# Designing a minibinder against a cupin protein

Our target is a quercetin dioxygenase-like cupin family protein from Actinomycetota.

Here is its sequence: MTGSFITAGDISRDTLPWGELGWVVTPTTAPGCGLTVLDVTITPGQGHAFHRHPEQEEVITVVSGAIEQWVEQERTILHAGESVHVPKDTVHASFVAADADGPARLSVVLTPSVGDSGYAADEVADQEPWASLR

And here is our starting minibinder: NREERIREAYEEIRERLLKLLERAREKGRIPQLISAVFITRQIAQRYGLSEEDYNALADFFRPRFLAGREYLRRNQ

Folding the sequences together gives this model.
């Protein structure tokens, strides 16, 4: 097994209502790899709503911009260079900070890479207490 | 061949998205669009589809997934 260089031009990208996903490391590009790695952009005023990964832990690092980062019912503002570790099955959400000048760009790592897609999430945004928090 | 790969990817994506919606219905949950995007992208890549062919499948499935999601929202 040989490592690989992944340049900006190699990354496939998909648009979501709240931003964009760049597929850096996936089960298809790195079969057998224990990591799922994403280059994520969130547009101003948007966020990835409250959810959890039953089988995966996650590290989110801010590359540029700022996010209001939630873990369960606690929140803080993370700026470029700062990170959050989310244990498996822990509810979290990331929103572009209210006073940010532009989008937030994040490097996201999940492990283990589960299933054939490398990602599994349960939405909880409509459940209390999270439905009342934002 | 290319057409066969597209057809096989289509069928597998359809099956997986239907399973996602059915499991969400059984659990009383509303599935996230990002999960459907993960499924579609990964299967298309596994079948070696071009970006053009992937985008055609994604354009086909995304609105149908959102309609299924809306049905769940109204009926749970």

Every structure and outcome we discuss comes from computation, with nothing measured at the bench.

## 1. V37N+Q42N+Y54H

With V37N+Q42N+Y54H in place, predicted binding falls sharply. In the starting design, our reference, V37 rests against target D14 and W23, Q42 hydrogen-bonds to target T26 and T28, and Y54 to target D14. The variant cannot be placed reliably, so we can't tell which contact gives way. We keep the reference.

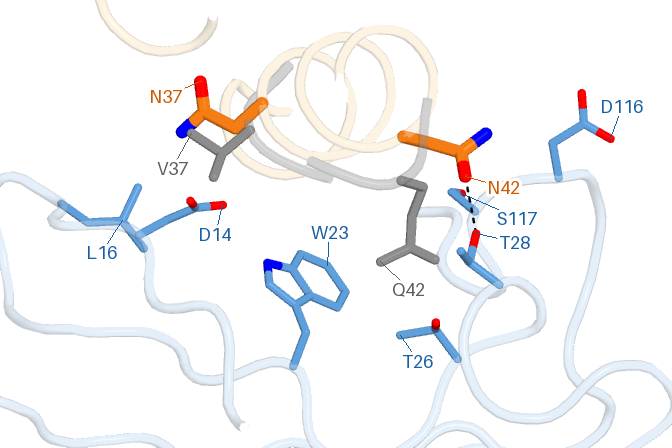
Q42N and V37N near target D14, W23, T26 and T28, with old side chains gray, new ones orange and target residues blue. Dashes in these pictures mark polar contacts in a single prediction; the text follows the consensus of the predictions, so the two can differ.

## 2. Q32D+I34V+S35H

Consider Q32D+I34V+S35H, which tends to improve predicted binding. In the binder's loop, D32 keeps the hydrogen bond to target H48 and pairs its backbone with target A121. On helix 2, V34 touches less than isoleucine does, but H35 reaches the backbone of target Y119 and A121, residues serine only grazes. The added hydrogen bonds plausibly outweigh the lost packing. This becomes our reference.

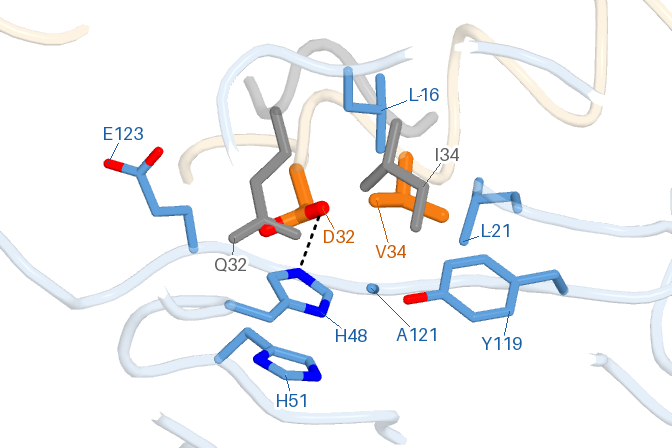
Q32D and I34V among target L16, H48, Y119, A121 and E123.

## 3. R16M+R41Q+Q42E

R16M+R41Q+Q42E seems to diminish predicted affinity. We lose the salt bridges from R16 to target D116 and from R41 to target D14, although Q41 still hydrogen-bonds there. Meanwhile, E42 brings a negative charge close to target D116. All three mutations make the binder more negative beside acidic residues, which is the likely trouble.

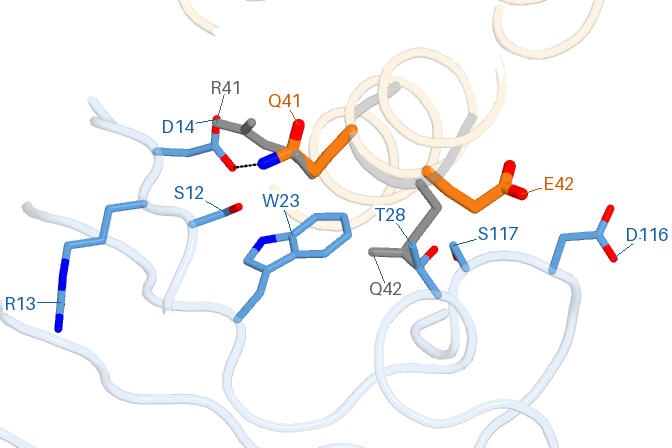
Q42E and R41Q beside target D14, W23, D116 and S117.

## 4. I30P+Q42K+Y54R

With I30P+Q42K+Y54R in place, modelled binding drops steeply. Proline has no amide hydrogen, and the loop's backbone bond to target E123 disappears. R54 loses tyrosine's hold on target D14. K42 does form a salt bridge with target D116, but the binder shifts and R16 loses that same partner, so one bridge merely replaces another.

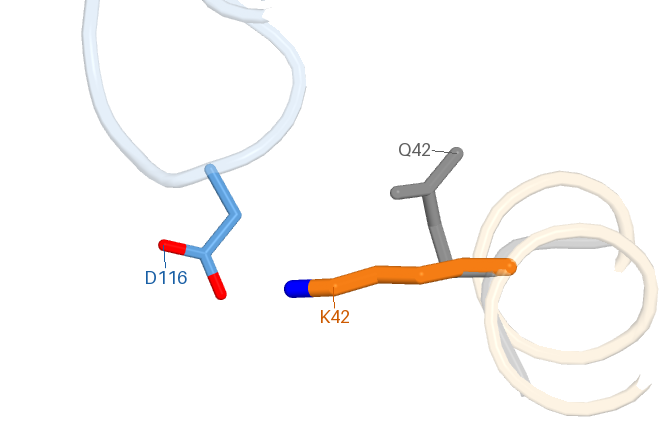
Q42K and target D116, with the old binder laid onto the new pose.

## 5. Y54H+R62W

Consider Y54H+R62W, which is expected to worsen binding. Both positions sit on helix 3. The shorter H54 only brushes target D14, and W62 trades a hydrogen bond to the backbone of target T15 for packing against target L16. Apparently, the extra hydrophobic contact doesn't repay the polar contacts we give up.

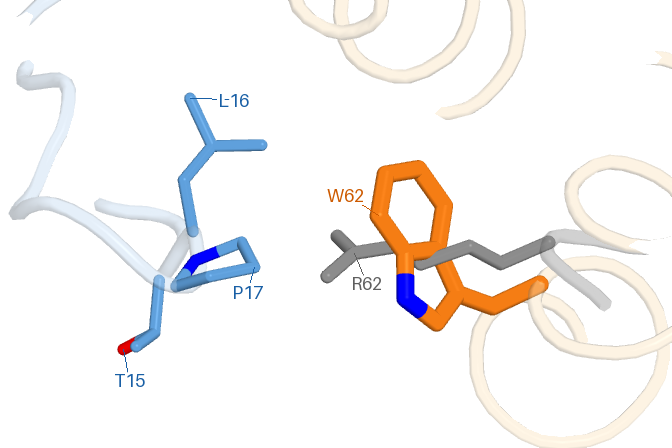
R62W alongside target T15, L16 and P17.

## 6. Q42G+Q45I

Q42G+Q45I seems to weaken computed affinity. These helix 2 glutamines hydrogen-bond to target T26, T28 and S12, which neither replacement side chain can do. I45 settles against target T26 and P27, the binder moves, and R16 loses its bridge to target D116. Glycine may also loosen the helix.

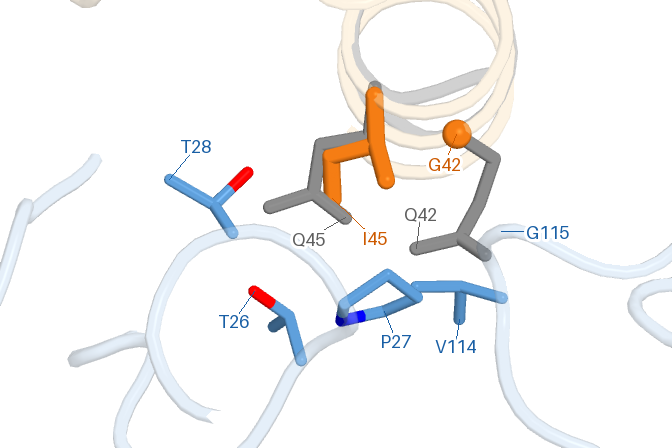
Q42G and Q45I near target T26, P27 and T28, with the old binder laid onto the new pose.

## 7. I30L+R73Y

With I30L+R73Y in place, predicted binding falls a long way. In the reference, R73 reaches from helix 3 to form salt bridges with target E123 and D126; neutral tyrosine finds no lasting contact. L30 now lies against those same acids. We have probably taken away their charge partner and offered them a greasy neighbor instead.

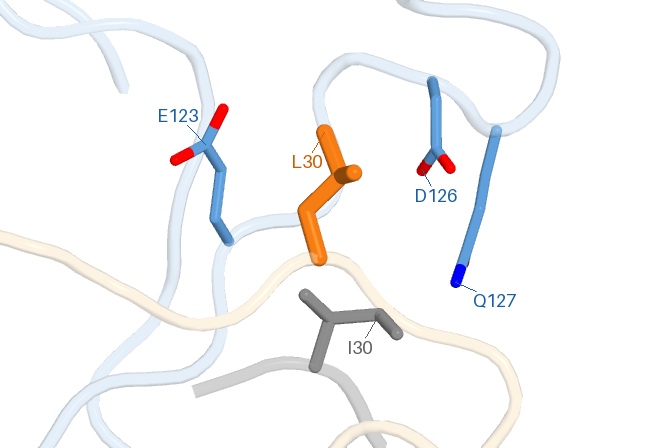
I30L next to target E123, D126 and Q127.

## 8. R16H+I30Y+R41I

Consider R16H+I30Y+R41I, which tends to worsen modelled binding greatly. It removes the arginines that pair with target D116 and D14, and puts a bulky ring in the binder's loop. Losing those salt bridges is a reasonable explanation, but no dependable pose emerges to check it against.

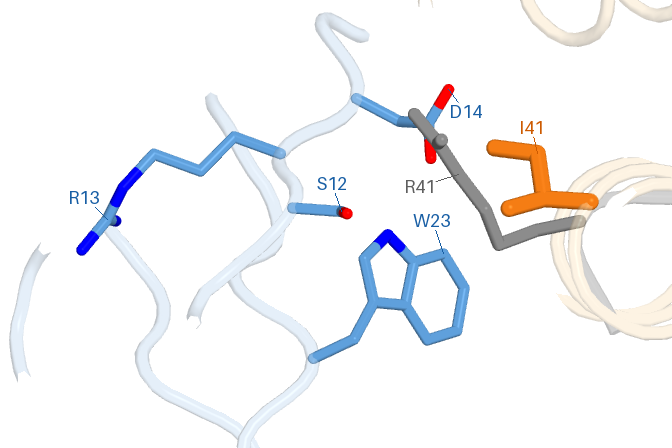
R41I near target S12, R13, D14 and W23, with the variant laid onto the reference pose.

## 9. V37Y+F38T

V37Y+F38T seems to lower predicted affinity. In the middle of helix 2, F38 nestles among target W23, T36, L38, S117 and Y119. The small threonine no longer reaches target T36 or L38. Y37 adds contact with target L16, while R62 lets go of target T15. Perhaps a ring at 37 cannot substitute for one at 38.

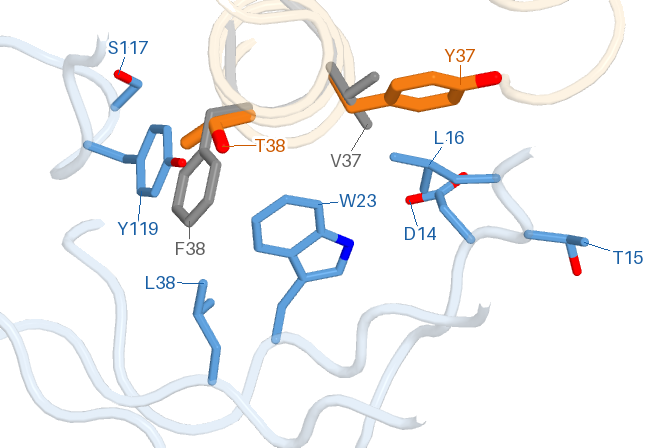
F38T and V37Y among target L16, W23, L38 and Y119.

## 10. R29K+I30L

With R29K+I30L in place, computed binding falls sharply. The mutated loop residues don't explain it: K29 still pairs with target D122, and L30 keeps the backbone bond to target E123. Elsewhere, though, R73 loses its bridge to that glutamate. Both I30L variants lack this bridge, which hints that it matters, though neither isolates the cause.

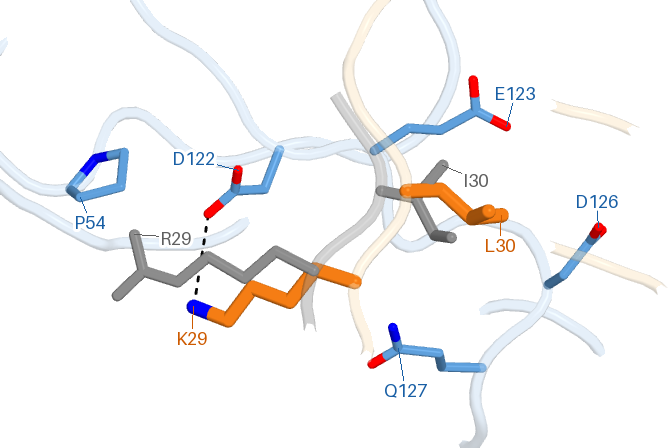
R29K and I30L beside target D122, E123 and D126.

## 11. F38V+Q42N+R69L

Consider F38V+Q42N+R69L, which is predicted to weaken binding. V38 keeps target W23 and Y119 but misses target T36 and L38. N42, a carbon shorter than glutamine, drops the hydrogen bonds to target T26 and T28. On helix 3, L69 gives up a salt bridge to target E123. Any of these losses could contribute.

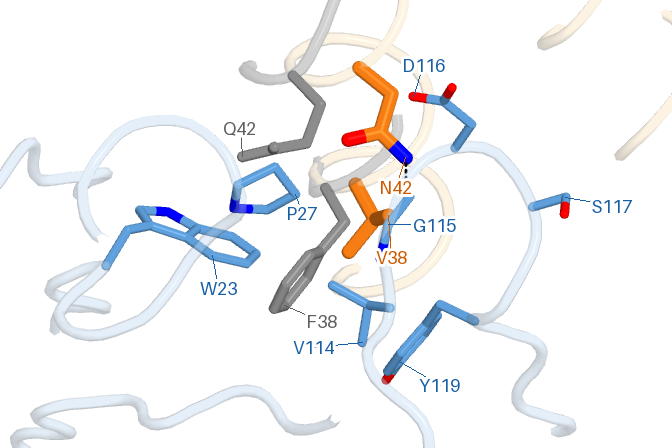
F38V and Q42N near target W23, V114, S117 and Y119.

## 12. R41E+R73N

R41E+R73N seems to diminish modelled affinity severely, and the binder finds no convincing placement. In the reference, R41 pairs with target D14, and R73 with target E123 and D126. Reversing one charge and erasing the other presumably releases two separate anchors at once.

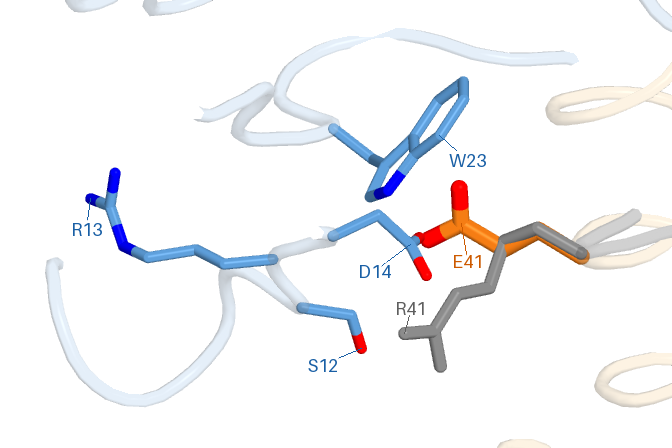
R41E near target S12, R13, D14 and W23, with the variant laid onto the reference pose.

## 13. F38Y+R69Q

With F38Y+R69Q in place, predicted binding rises. Y38 keeps a ring against target W23 and Y119, leaves target T36 and L38 for P27 and G118, and hydrogen-bonds to that glycine's backbone. Q69 holds target E123 by a hydrogen bond instead of a salt bridge, while Q42 lets go of target T26. The new hydroxyl is an attractive explanation, but the mutations arrive together. We carry both forward in our new reference.

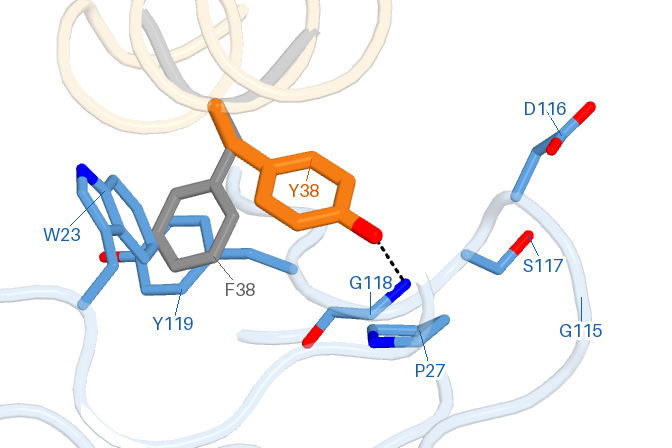
F38Y among target W23, P27, G118 and Y119.

## 14. Y54K+R73Q

Consider Y54K+R73Q, which tends to make computed binding much worse. You might expect lysine to suit target D14, yet K54 makes no stable contact where tyrosine both packs and hydrogen-bonds. Q73 touches target D126 but loses arginine's salt bridges. Shape appears to matter at 54, and charge at 73.

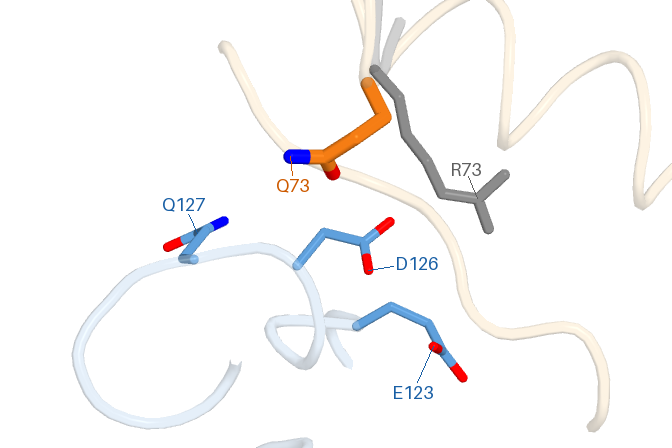
R73Q facing target E123, D126 and Q127.

## 15. R29S+Y38L+Q42M

R29S+Y38L+Q42M seems to cut predicted affinity heavily. S29 cannot keep the salt bridge to target D122. Leucine at 38 still meets target W23 and Y119, but has no hydroxyl for target G118. And M42 sets a nonpolar chain against target D116, which glutamine only skims. The lost polar contacts may account for the drop.

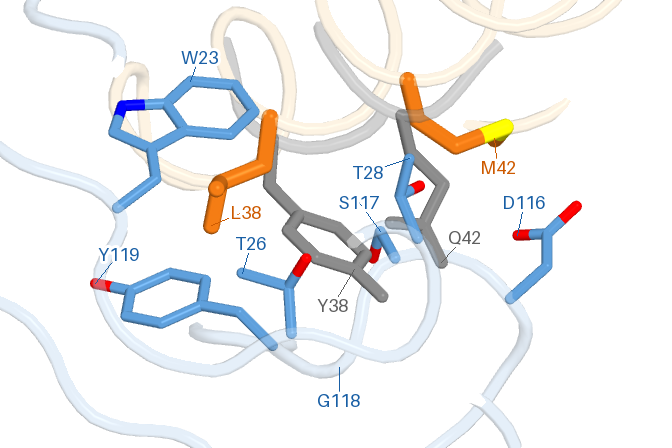
Y38L and Q42M near target W23, D116, G118 and Y119.

## 16. V37Q+R41P+R62H

With V37Q+R41P+R62H in place, modelled binding plunges. The three original residues together grip the target strand from R13 to T15. Proline removes the charge that pairs with target D14 and may also kink helix 2. That remains an inference, because the variant's position on the target is uncertain.

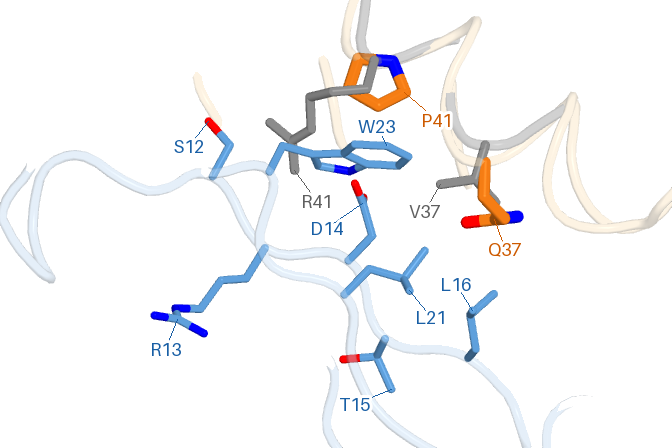
V37Q and R41P near target R13, D14, T15 and W23, with the variant laid onto the reference pose.

## 17. D32Q+H35S+Y38F

Consider D32Q+H35S+Y38F, which is expected to worsen binding substantially. It restores three starting residues. Q32 still bonds to target H48 but loses the backbone pairing with target A121. S35 bonds to target A121 but not Y119, and F38 cannot bond to target G118. This suggests that hydrogen bonds along that stretch of backbone matter as a group.

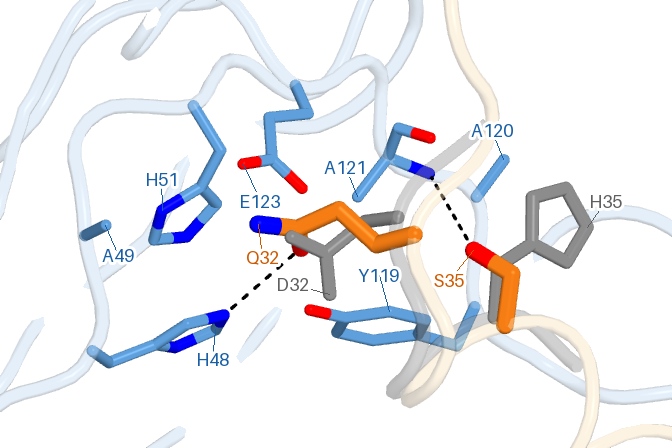
D32Q and H35S among target H48, H51, Y119, A121 and E123.

## 18. R29A+Y38F+Q42E

R29A+Y38F+Q42E seems to diminish computed affinity greatly. A29 forfeits the salt bridge to target D122, although binder K27 steps in, and F38 again lacks the bond to target G118. E42 actually gains hydrogen bonds to target T26 and T28. With gains alongside losses, the contacts only partly explain so large a fall.

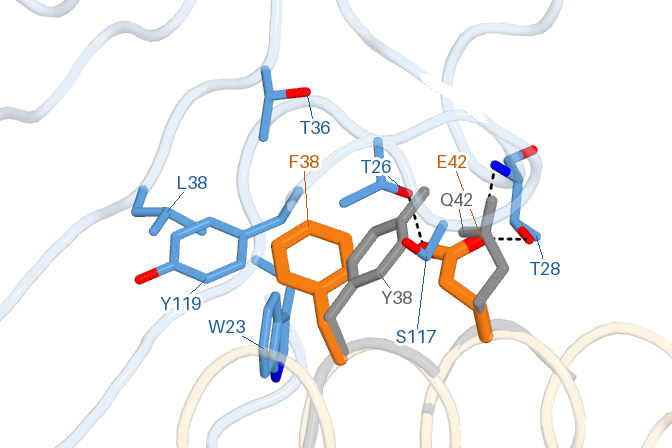
Y38F and Q42E beside target W23, T26, T28 and Y119.

## What this target wants

Our best design is variant 13, carrying Q32D+I34V+S35H+F38Y+R69Q. It is predicted to bind far better than the start, with a confidently modelled interface.

Here is its sequence: NREERIREAYEEIRERLLKLLERAREKGRIPDLVHAVYITRQIAQRYGLSEEDYNALADFFRPRFLAGQEYLRRNQ

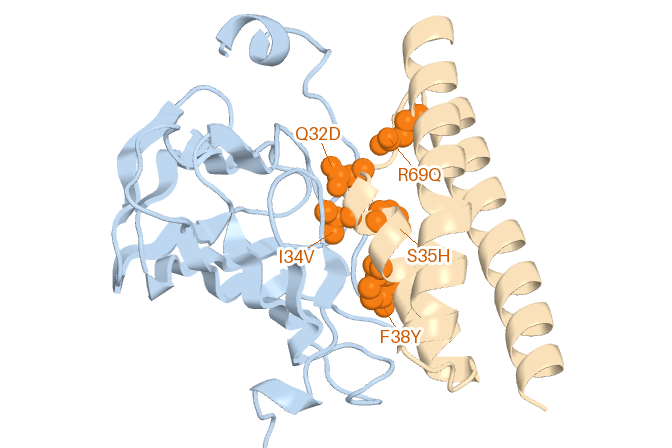
The final complex, with the target pale blue, the binder pale orange and side chains that differ from the start as orange spheres.

So what do the predictions favor, remembering that every mutation comes in company? First, they favor hydrogen bonds to the target's backbone between G118 and E123. Our binder supplies them through the main chain of I30 and D32, a histidine at 35 and a tyrosine at 38. That ring also lies against target W23 and Y119, with aliphatic L33, V34 and V37 packing nearby.

Second, they favor partners for the target's acids: binder arginines at 16 for target D116, at 29 for target D122, at 41 for target D14, and at 73 for target E123 and D126. Binder Y54 and R62 add hydrogen bonds to target D14 and T15, and a neutral glutamine appears sufficient at 69.

Finally, the predictions argue against removing those anchoring arginines, shrinking the ring at 38, replacing I30 or Y54, or putting proline or glycine into helix 2. No variant that replaces Q42 comes out ahead, and new greasy contacts generally fare poorly when they cost hydrogen bonds or salt bridges.